Engineer: The target is an anti-sigma factor antagonist from an Acidobacteriota bacterium: MTPRPGAGRDFELTDIAVTEERDHDVLVLLPAGSLDSGNVHKFESIVMAHVNNGERRLIVDFSGLNFVSSAGLRVFIIAARALQARMGQIILCSMKNHVEDVFRVSGIYRVITIKESRAAALAALAALA

The starting minibinder is: NSEGFEAWMTKDGDVIIELKGKEYIFPKNGDKMTLAEFILEFPDELTEEQLEKILKLFKKQAQ

In silico complex, binder last:
């Protein structure tokens, strides 16, 4: 990233933008960029605020994520546990191959359902309802 | 104490994590607890640096 007009802004290792969409009772979070130690706490706060506010069915669409650190991976594990305790679900979808490889190595699929696309993730949630 | 963490790979390709005086073994082959399940057990006890070290070992194990 080339900091031009941003010279003199506060230190941030990376930035992450999170857009939100809703499909009936499913909240879809679309983080974009790289999820790393410089922004993982911001992302965790966004996710956990939704969980604590009563959202029970979440999809995280990874199509805009190019990198996820181990700290980022932990956020999804913590969120899945919190949703399970509330009889809710979180499904991850649309991972690029190199991101999916990181998640596969961790064995996160034993904790969180991962689908190839948002459509597949929505179908999986509908089947659980 | 702070000296309660170490992680390495054995010559046989097993990953060993020592945390607070206990050893956790992640065999290269066979059914095992995953890194994700380990994190669930100890969600606040690993620093981001320790997590990155562990993940690198699991990546190497998977090759």
């Amino acid at each position: 990233m080339t900091p031009r007009p941003g010279a003199g802004r506060d230190f941030e290792l990376t930035d992450i933008a999170v857009t939100e969409e809703r499909d009936h009772d499913v909240l879809v979070l679309l983080p974009a960029g790289s999820l790393d130690s410089g922004n993982v706490h911001k992302f965790e706060s966004i996710v956990m605020a939704h969980v604590n506010n009563g959202e029970r069915r979440l999809i995280v669409d990874f199509s805009g994520l190019n990198f996820v650190s181990s700290a980022g991976l932990r956020v999804f594990i913590i969120a899945a546990r919190a949703l399970q305790a509330r009889m809710g679900q979180i499904i991850l979808c649309s991972m690029k191959n190199h991101v999916e490889d990181v998640f596969r190595v961790s064995g996160i699929y034993r904790v969180i359902t991962i689908k190839e696309s948002r459509a597949a993730a929505l179908a999986a949630l509908a089947a659980l309802a | 104490n702070s000296e309660g963490f170490e992680a390495w790979m054995t010559k046989d390709g097993d990953v060993i994590i020592e945390l607070k005086g206990k050893e956790y073994i992640f065999p290269k082959n066979g059914d095992k607890m995953t890194l994700a399940e380990f994190i669930l057990e100890f969600p606040d006890e690993l620093t981001e640096e320790q997590l990155e070290k562990i993940l690198k070992l699991f990546k190497k194990q998977a090759q």

Analyst: All structures and binding changes here are computed from modelled interfaces, not measured.

Engineer: Does E to D at position 52, in the binder's second helix, make it a better predicted binder?

Analyst: No, it's about the same. The shorter aspartate still hydrogen-bonds to target S70, but no longer rests against it or bonds to its backbone. Those extras appear dispensable, and the parent sequence keeps E52.

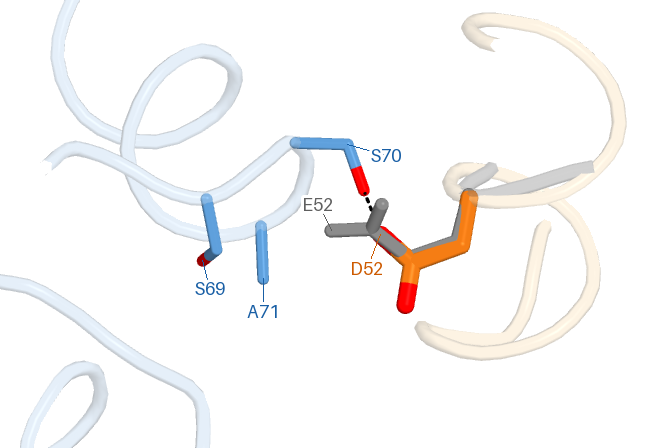
E to D at position 52 beside target S70, with the old side chain gray, the new one orange and target residues blue. Here and below, any dashes link polar atoms that lie close in one sampled model; a bond that most other predictions lack is treated as absent in the text.

Engineer: Is the variant with L to M at position 55, in that same helix, predicted to bind better?

Analyst: Yes, predicted better. Leucine touches target S70 and V102, while methionine touches only S70, and binder E48 gains a hydrogen bond to target H41. The flexible methionine may let the helix settle more favorably. M55 joins the parent sequence.

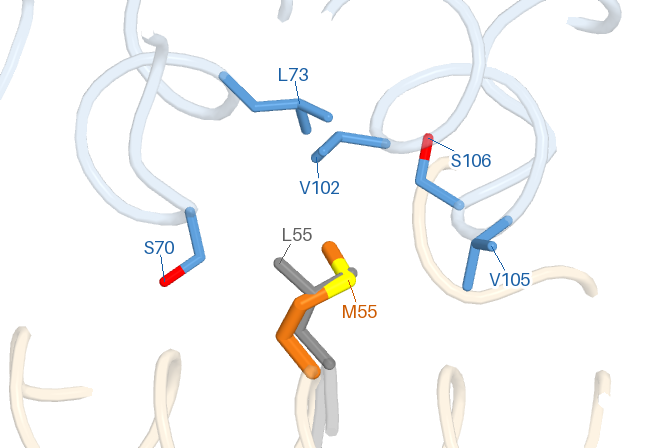
L to M at position 55, near target S70 and V102.

Engineer: What is your best estimate for D to V at loop position 44: does it strengthen, weaken or preserve binding?

Analyst: It weakens it greatly, by this estimate. Neither residue makes lasting contact with the target, though binder E52 loses its backbone hydrogen bond to target S70. The contacts don't explain so large a drop; perhaps branched, nonpolar valine distorts the loop.

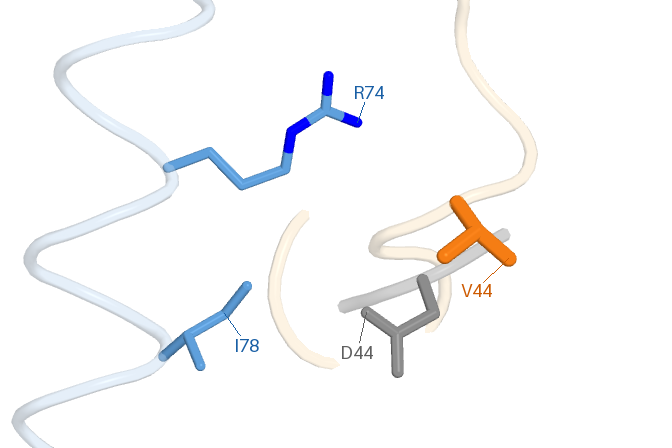
D to V at position 44, with target R74 and I78.

Engineer: Is predicted binding preserved, improved or reduced following L to T at position 35, in the first helix, and F to V at position 58, in the second?

Analyst: Sharply reduced. Threonine still touches target S106 but loses leucine's backbone-to-backbone hydrogen bond with it. Position 58 only grazes target V105 either way. Binder M55 gains contact with S106, but binder E48 and E52 lose hydrogen bonds to target H41 and S70. Shrinking two hydrophobic residues may shift the helices.

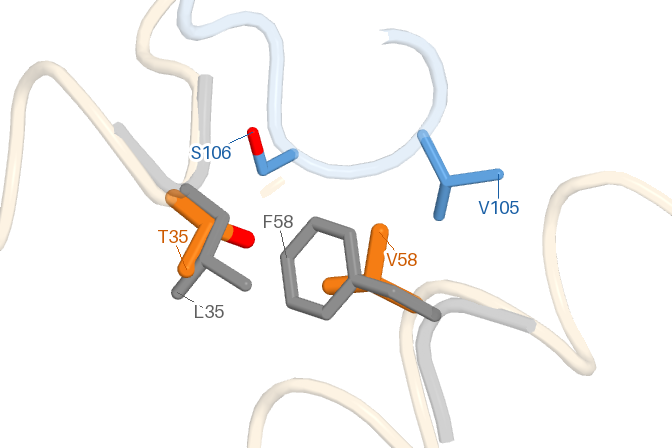
L to T at position 35 and F to V at position 58, by target V105 and S106.

Engineer: Do T to D at loop position 34 and E to K at position 52 make a better binder in the model?

Analyst: No, a far worse one. In the parent sequence, T34 lies against target G107 and R110, and E52 hydrogen-bonds to target S70. The variant cannot be placed reliably, so its contacts are unknown. Lysine cannot accept a side-chain hydrogen bond as glutamate does, but either substitution could be responsible.

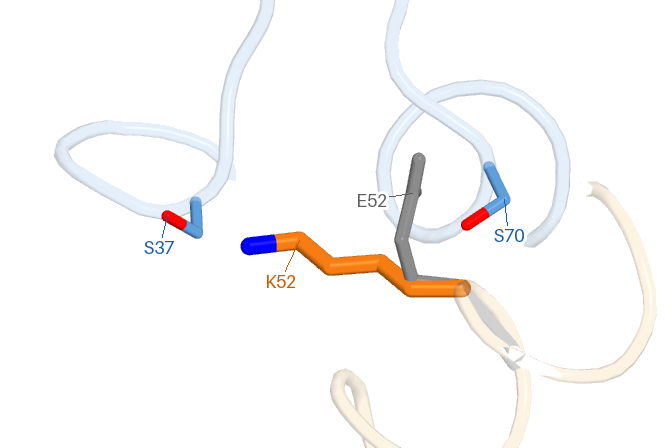
E to K at position 52 near target S37 and S70, with the variant overlaid on the parent sequence's pose.

Engineer: Is the variant with E to D at position 37, in the first helix, and P to I at loop position 43 predicted to bind better?

Analyst: No, predicted much worse. The shorter D37 loses glutamate's salt bridge to target R110. Proline touches target R81 and bonds through its backbone to R74; isoleucine instead leans on target R74 and I77. Binder D31 picks up a salt bridge to R110, but binder T34 loses its contacts and L35 its backbone bond to target S106. The new contacts apparently don't compensate.

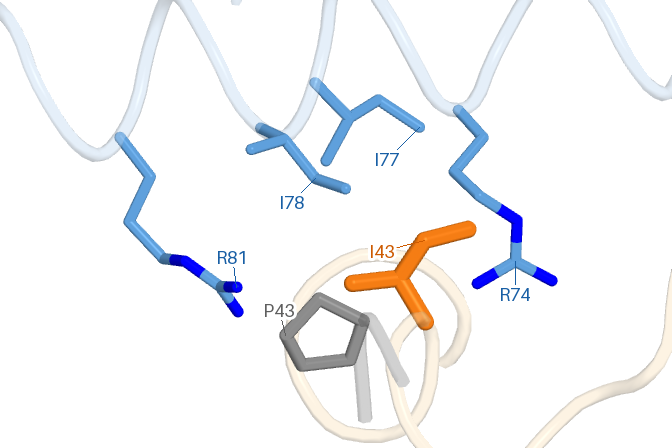
P to I at position 43, among target R74, I77 and R81.

Engineer: What is your estimate for L to M at position 40, in the first helix, with E to D at position 48, in the second?

Analyst: They strengthen binding, by this estimate. M40 keeps leucine's contacts with target I77 and R81 and also reaches V111, extending the hydrophobic contact. D48 keeps the hydrogen bond to target H41 and the contact with A71, and adds a salt bridge to R74. Either gain could outweigh the backbone bonds lost by binder P43 and E52. Both substitutions enter the parent sequence.

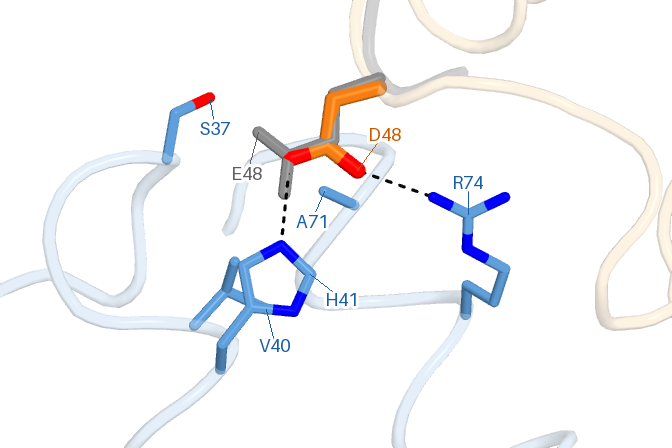
E to D at position 48, with target H41, A71 and R74.

Engineer: Is predicted binding preserved, improved or reduced following K to E at loop position 32 and E to S at position 52?

Analyst: Reduced. Position 32 only brushes target R110 with either charge. Serine at 52 loses the hydrogen bond to target S70, probably for lack of reach, though the charge reversal at 32 may also contribute.

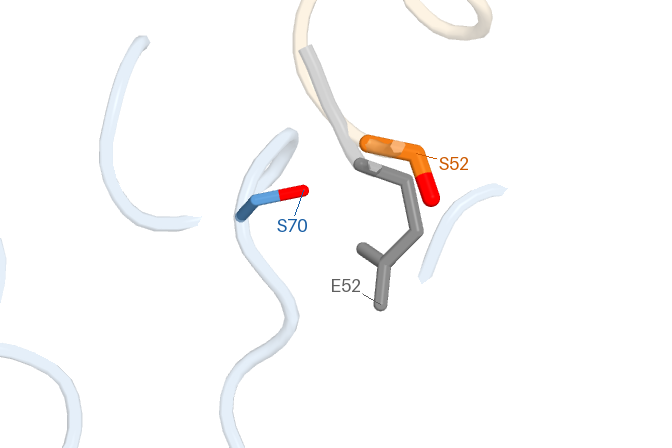
E to S at position 52, facing target S70.

Engineer: Do M to E at position 40 and E to K at position 52 make a better predicted binder?

Analyst: No, a much worse one, with no dependable bound arrangement. Glutamate would put a charge where methionine meets the target's nonpolar I77 and V111, and lysine replaces the hydrogen-bonding partner of target S70. Both variants containing K52 fare badly, but neither isolates it.

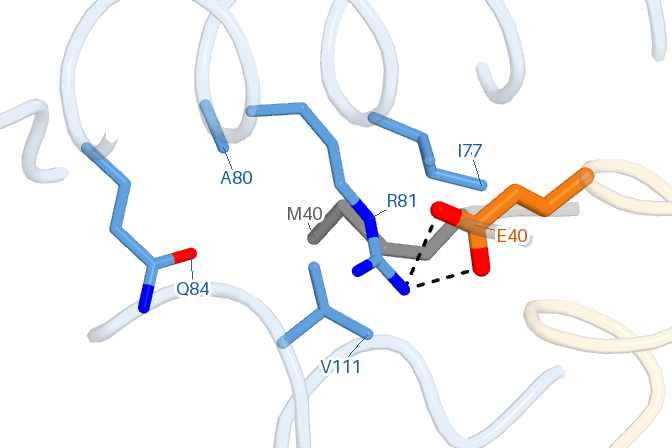
M to E at position 40, near target I77, R81 and V111.

Engineer: Is the variant with P to R at position 43 and L to Q at position 46, both in the loop between the helices, predicted to bind better?

Analyst: No, predicted far worse, and its placement is uncertain. In the parent sequence, P43 rests on target R81 and the L46 backbone bonds to target R74. Another arginine could repel those two, and losing proline or leucine could loosen the loop.

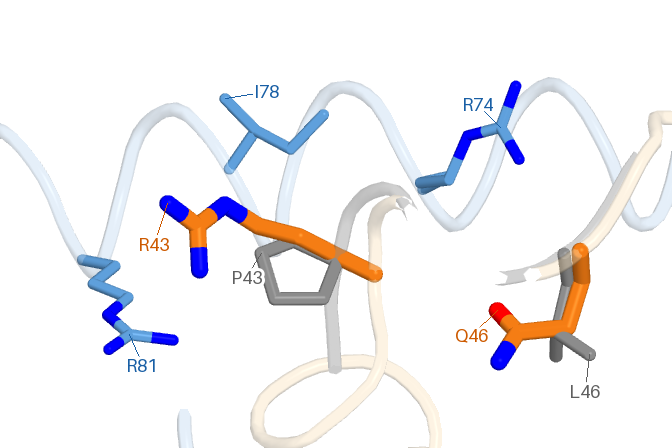
P to R at position 43 and L to Q at position 46, near target R74 and R81.

Engineer: Would you estimate that A to L at position 36, in the first helix, with F to I at position 58 strengthens, weakens or preserves binding?

Analyst: It weakens it severely, by this estimate, and the model finds no convincing way to seat the binder. A36 normally nestles against target I108 and makes a backbone-to-backbone bond with S106, so leucine may be too bulky. F58 only skims target V105 but could support the binder's fold.

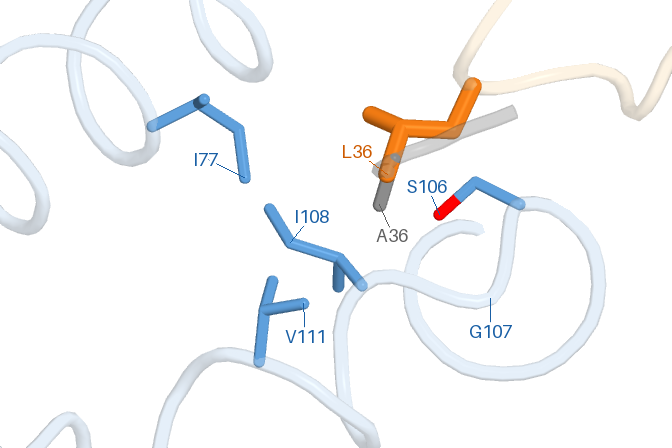
A to L at position 36, beside target S106, G107 and I108.

Engineer: Is predicted binding preserved, improved or reduced following K to L at position 32 and L to I at position 46?

Analyst: Reduced. Position 32 loses its faint contact with target R110, while I46 keeps the backbone bond to target R74. So little changes that the contacts leave the decline unexplained.

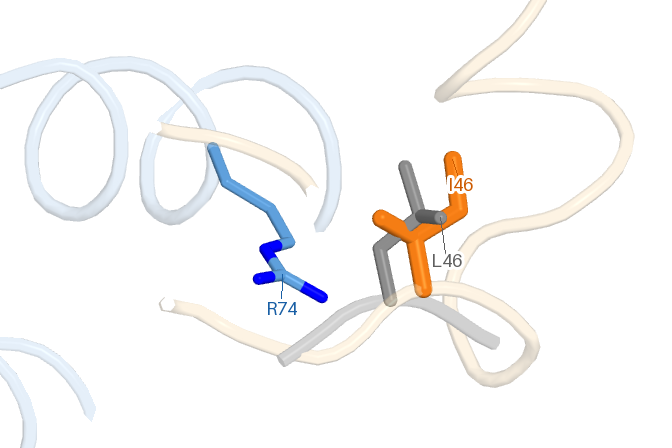
L to I at position 46, next to target R74.

Engineer: Do L to E at position 46 and L to Y at position 51, in the second helix, make a better binder in the model?

Analyst: No, a far worse one, whose position on the target is unresolved. L51 ordinarily fits against target S70 and R74, where tyrosine may crowd the interface. Glutamate at 46 could unsettle the loop that holds R74.

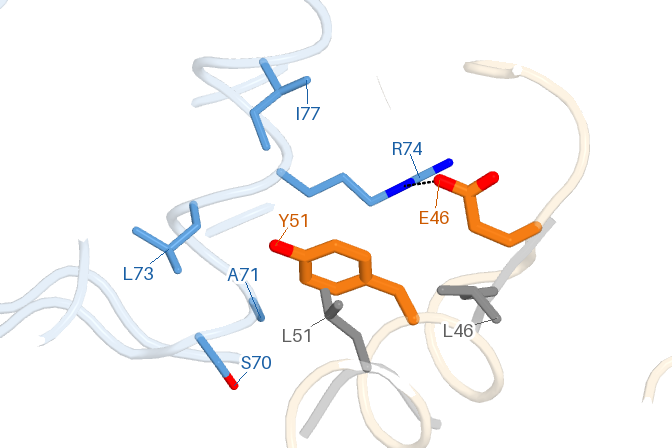
L to Y at position 51 and L to E at position 46, around target S70 and R74.

Engineer: Is the variant with M to L at both positions 40 and 55 predicted to bind better?

Analyst: No, predicted much worse. L40 keeps target I77 and R81 but loses V111. L55 still touches target S70, and binder E52 regains its backbone bond there. D48 remains, so it seems insufficient without the methionines, though their separate shares are unclear.

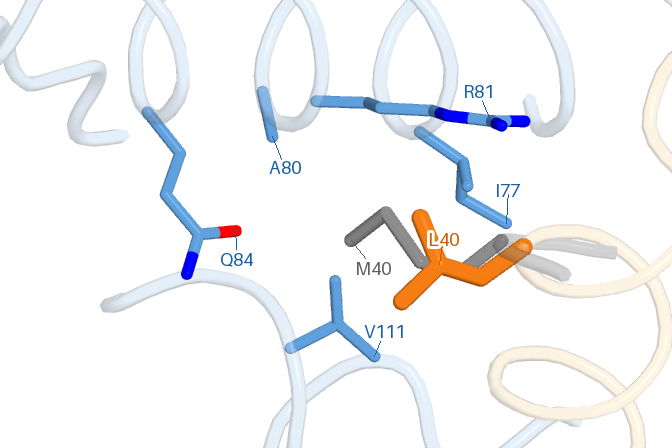
M to L at position 40, with target I77, R81 and V111.

Engineer: What is your best estimate for L to Y at position 35?

Analyst: It weakens binding greatly, by this estimate. Tyrosine keeps the interactions with target S106, touches L73 and hydrogen-bonds to the S70 backbone, while binder M55 gains target V105 and S106. However, binder I39 loses contact with target R74, D48 loses its salt bridge there, and L51 leaves target S70. The larger ring seems to gain contacts by displacing more valuable ones.

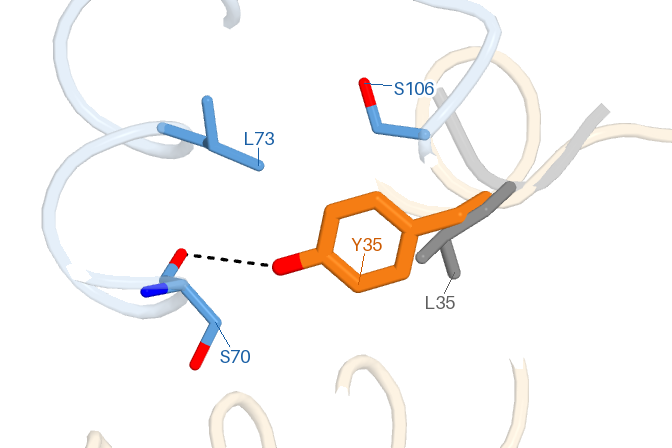
L to Y at position 35, among target S70, L73 and S106.

Engineer: Is predicted binding preserved, improved or reduced following D to E at position 31 and F to H at position 42, both in loops?

Analyst: Improved. D31 only grazes target R110, and E31, F42 and H42 make no persistent target contact. The interface therefore doesn't explain the gain, and neither substitution can be credited alone. Both enter the parent sequence.

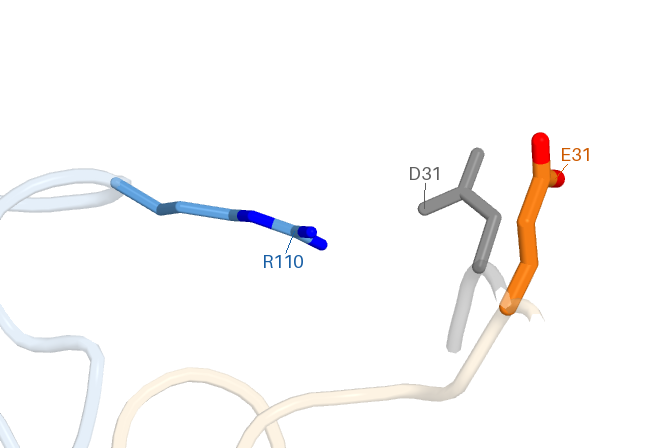
D to E at position 31, near target R110.

Engineer: Which design is best overall?

Analyst: The one carrying E31, M40, H42, D48 and M55, predicted to bind far better than the start, with a confidently modelled interface: NSEGFEAWMTKDGDVIIELKGKEYIFPKNGEKMTLAEFIMEHPDELTDEQLEKIMKLFKKQAQ

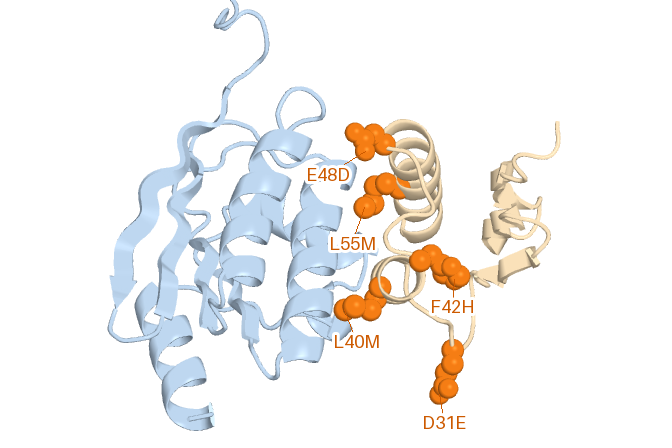
The final complex, with the target pale blue, the binder pale orange and side chains that differ from the start as orange spheres.

Engineer: What does this target want from a binder?

Analyst: The predictions favor a close, largely hydrophobic fit. In the binder's first helix, L35 and a small A36 make backbone bonds to target S106, I39 meets target R74 and I77, and a long, flexible M40 spans target I77, R81 and V111. The second helix sets L51 and M55 against target S70.

Around that, they favor acidic side chains of suitable reach: E37 for target R110, D48 for target H41 and R74, and glutamate or aspartate at 52 for target S70. They also favor keeping binder T34, P43, D44, L46 and F58.

The clearest things to avoid are tyrosine at 35 and valine at 44. Extra bulk at 36 or 51, a charge at 40, and lysine or serine at 52 also look unfavorable, though each appears only in paired substitutions.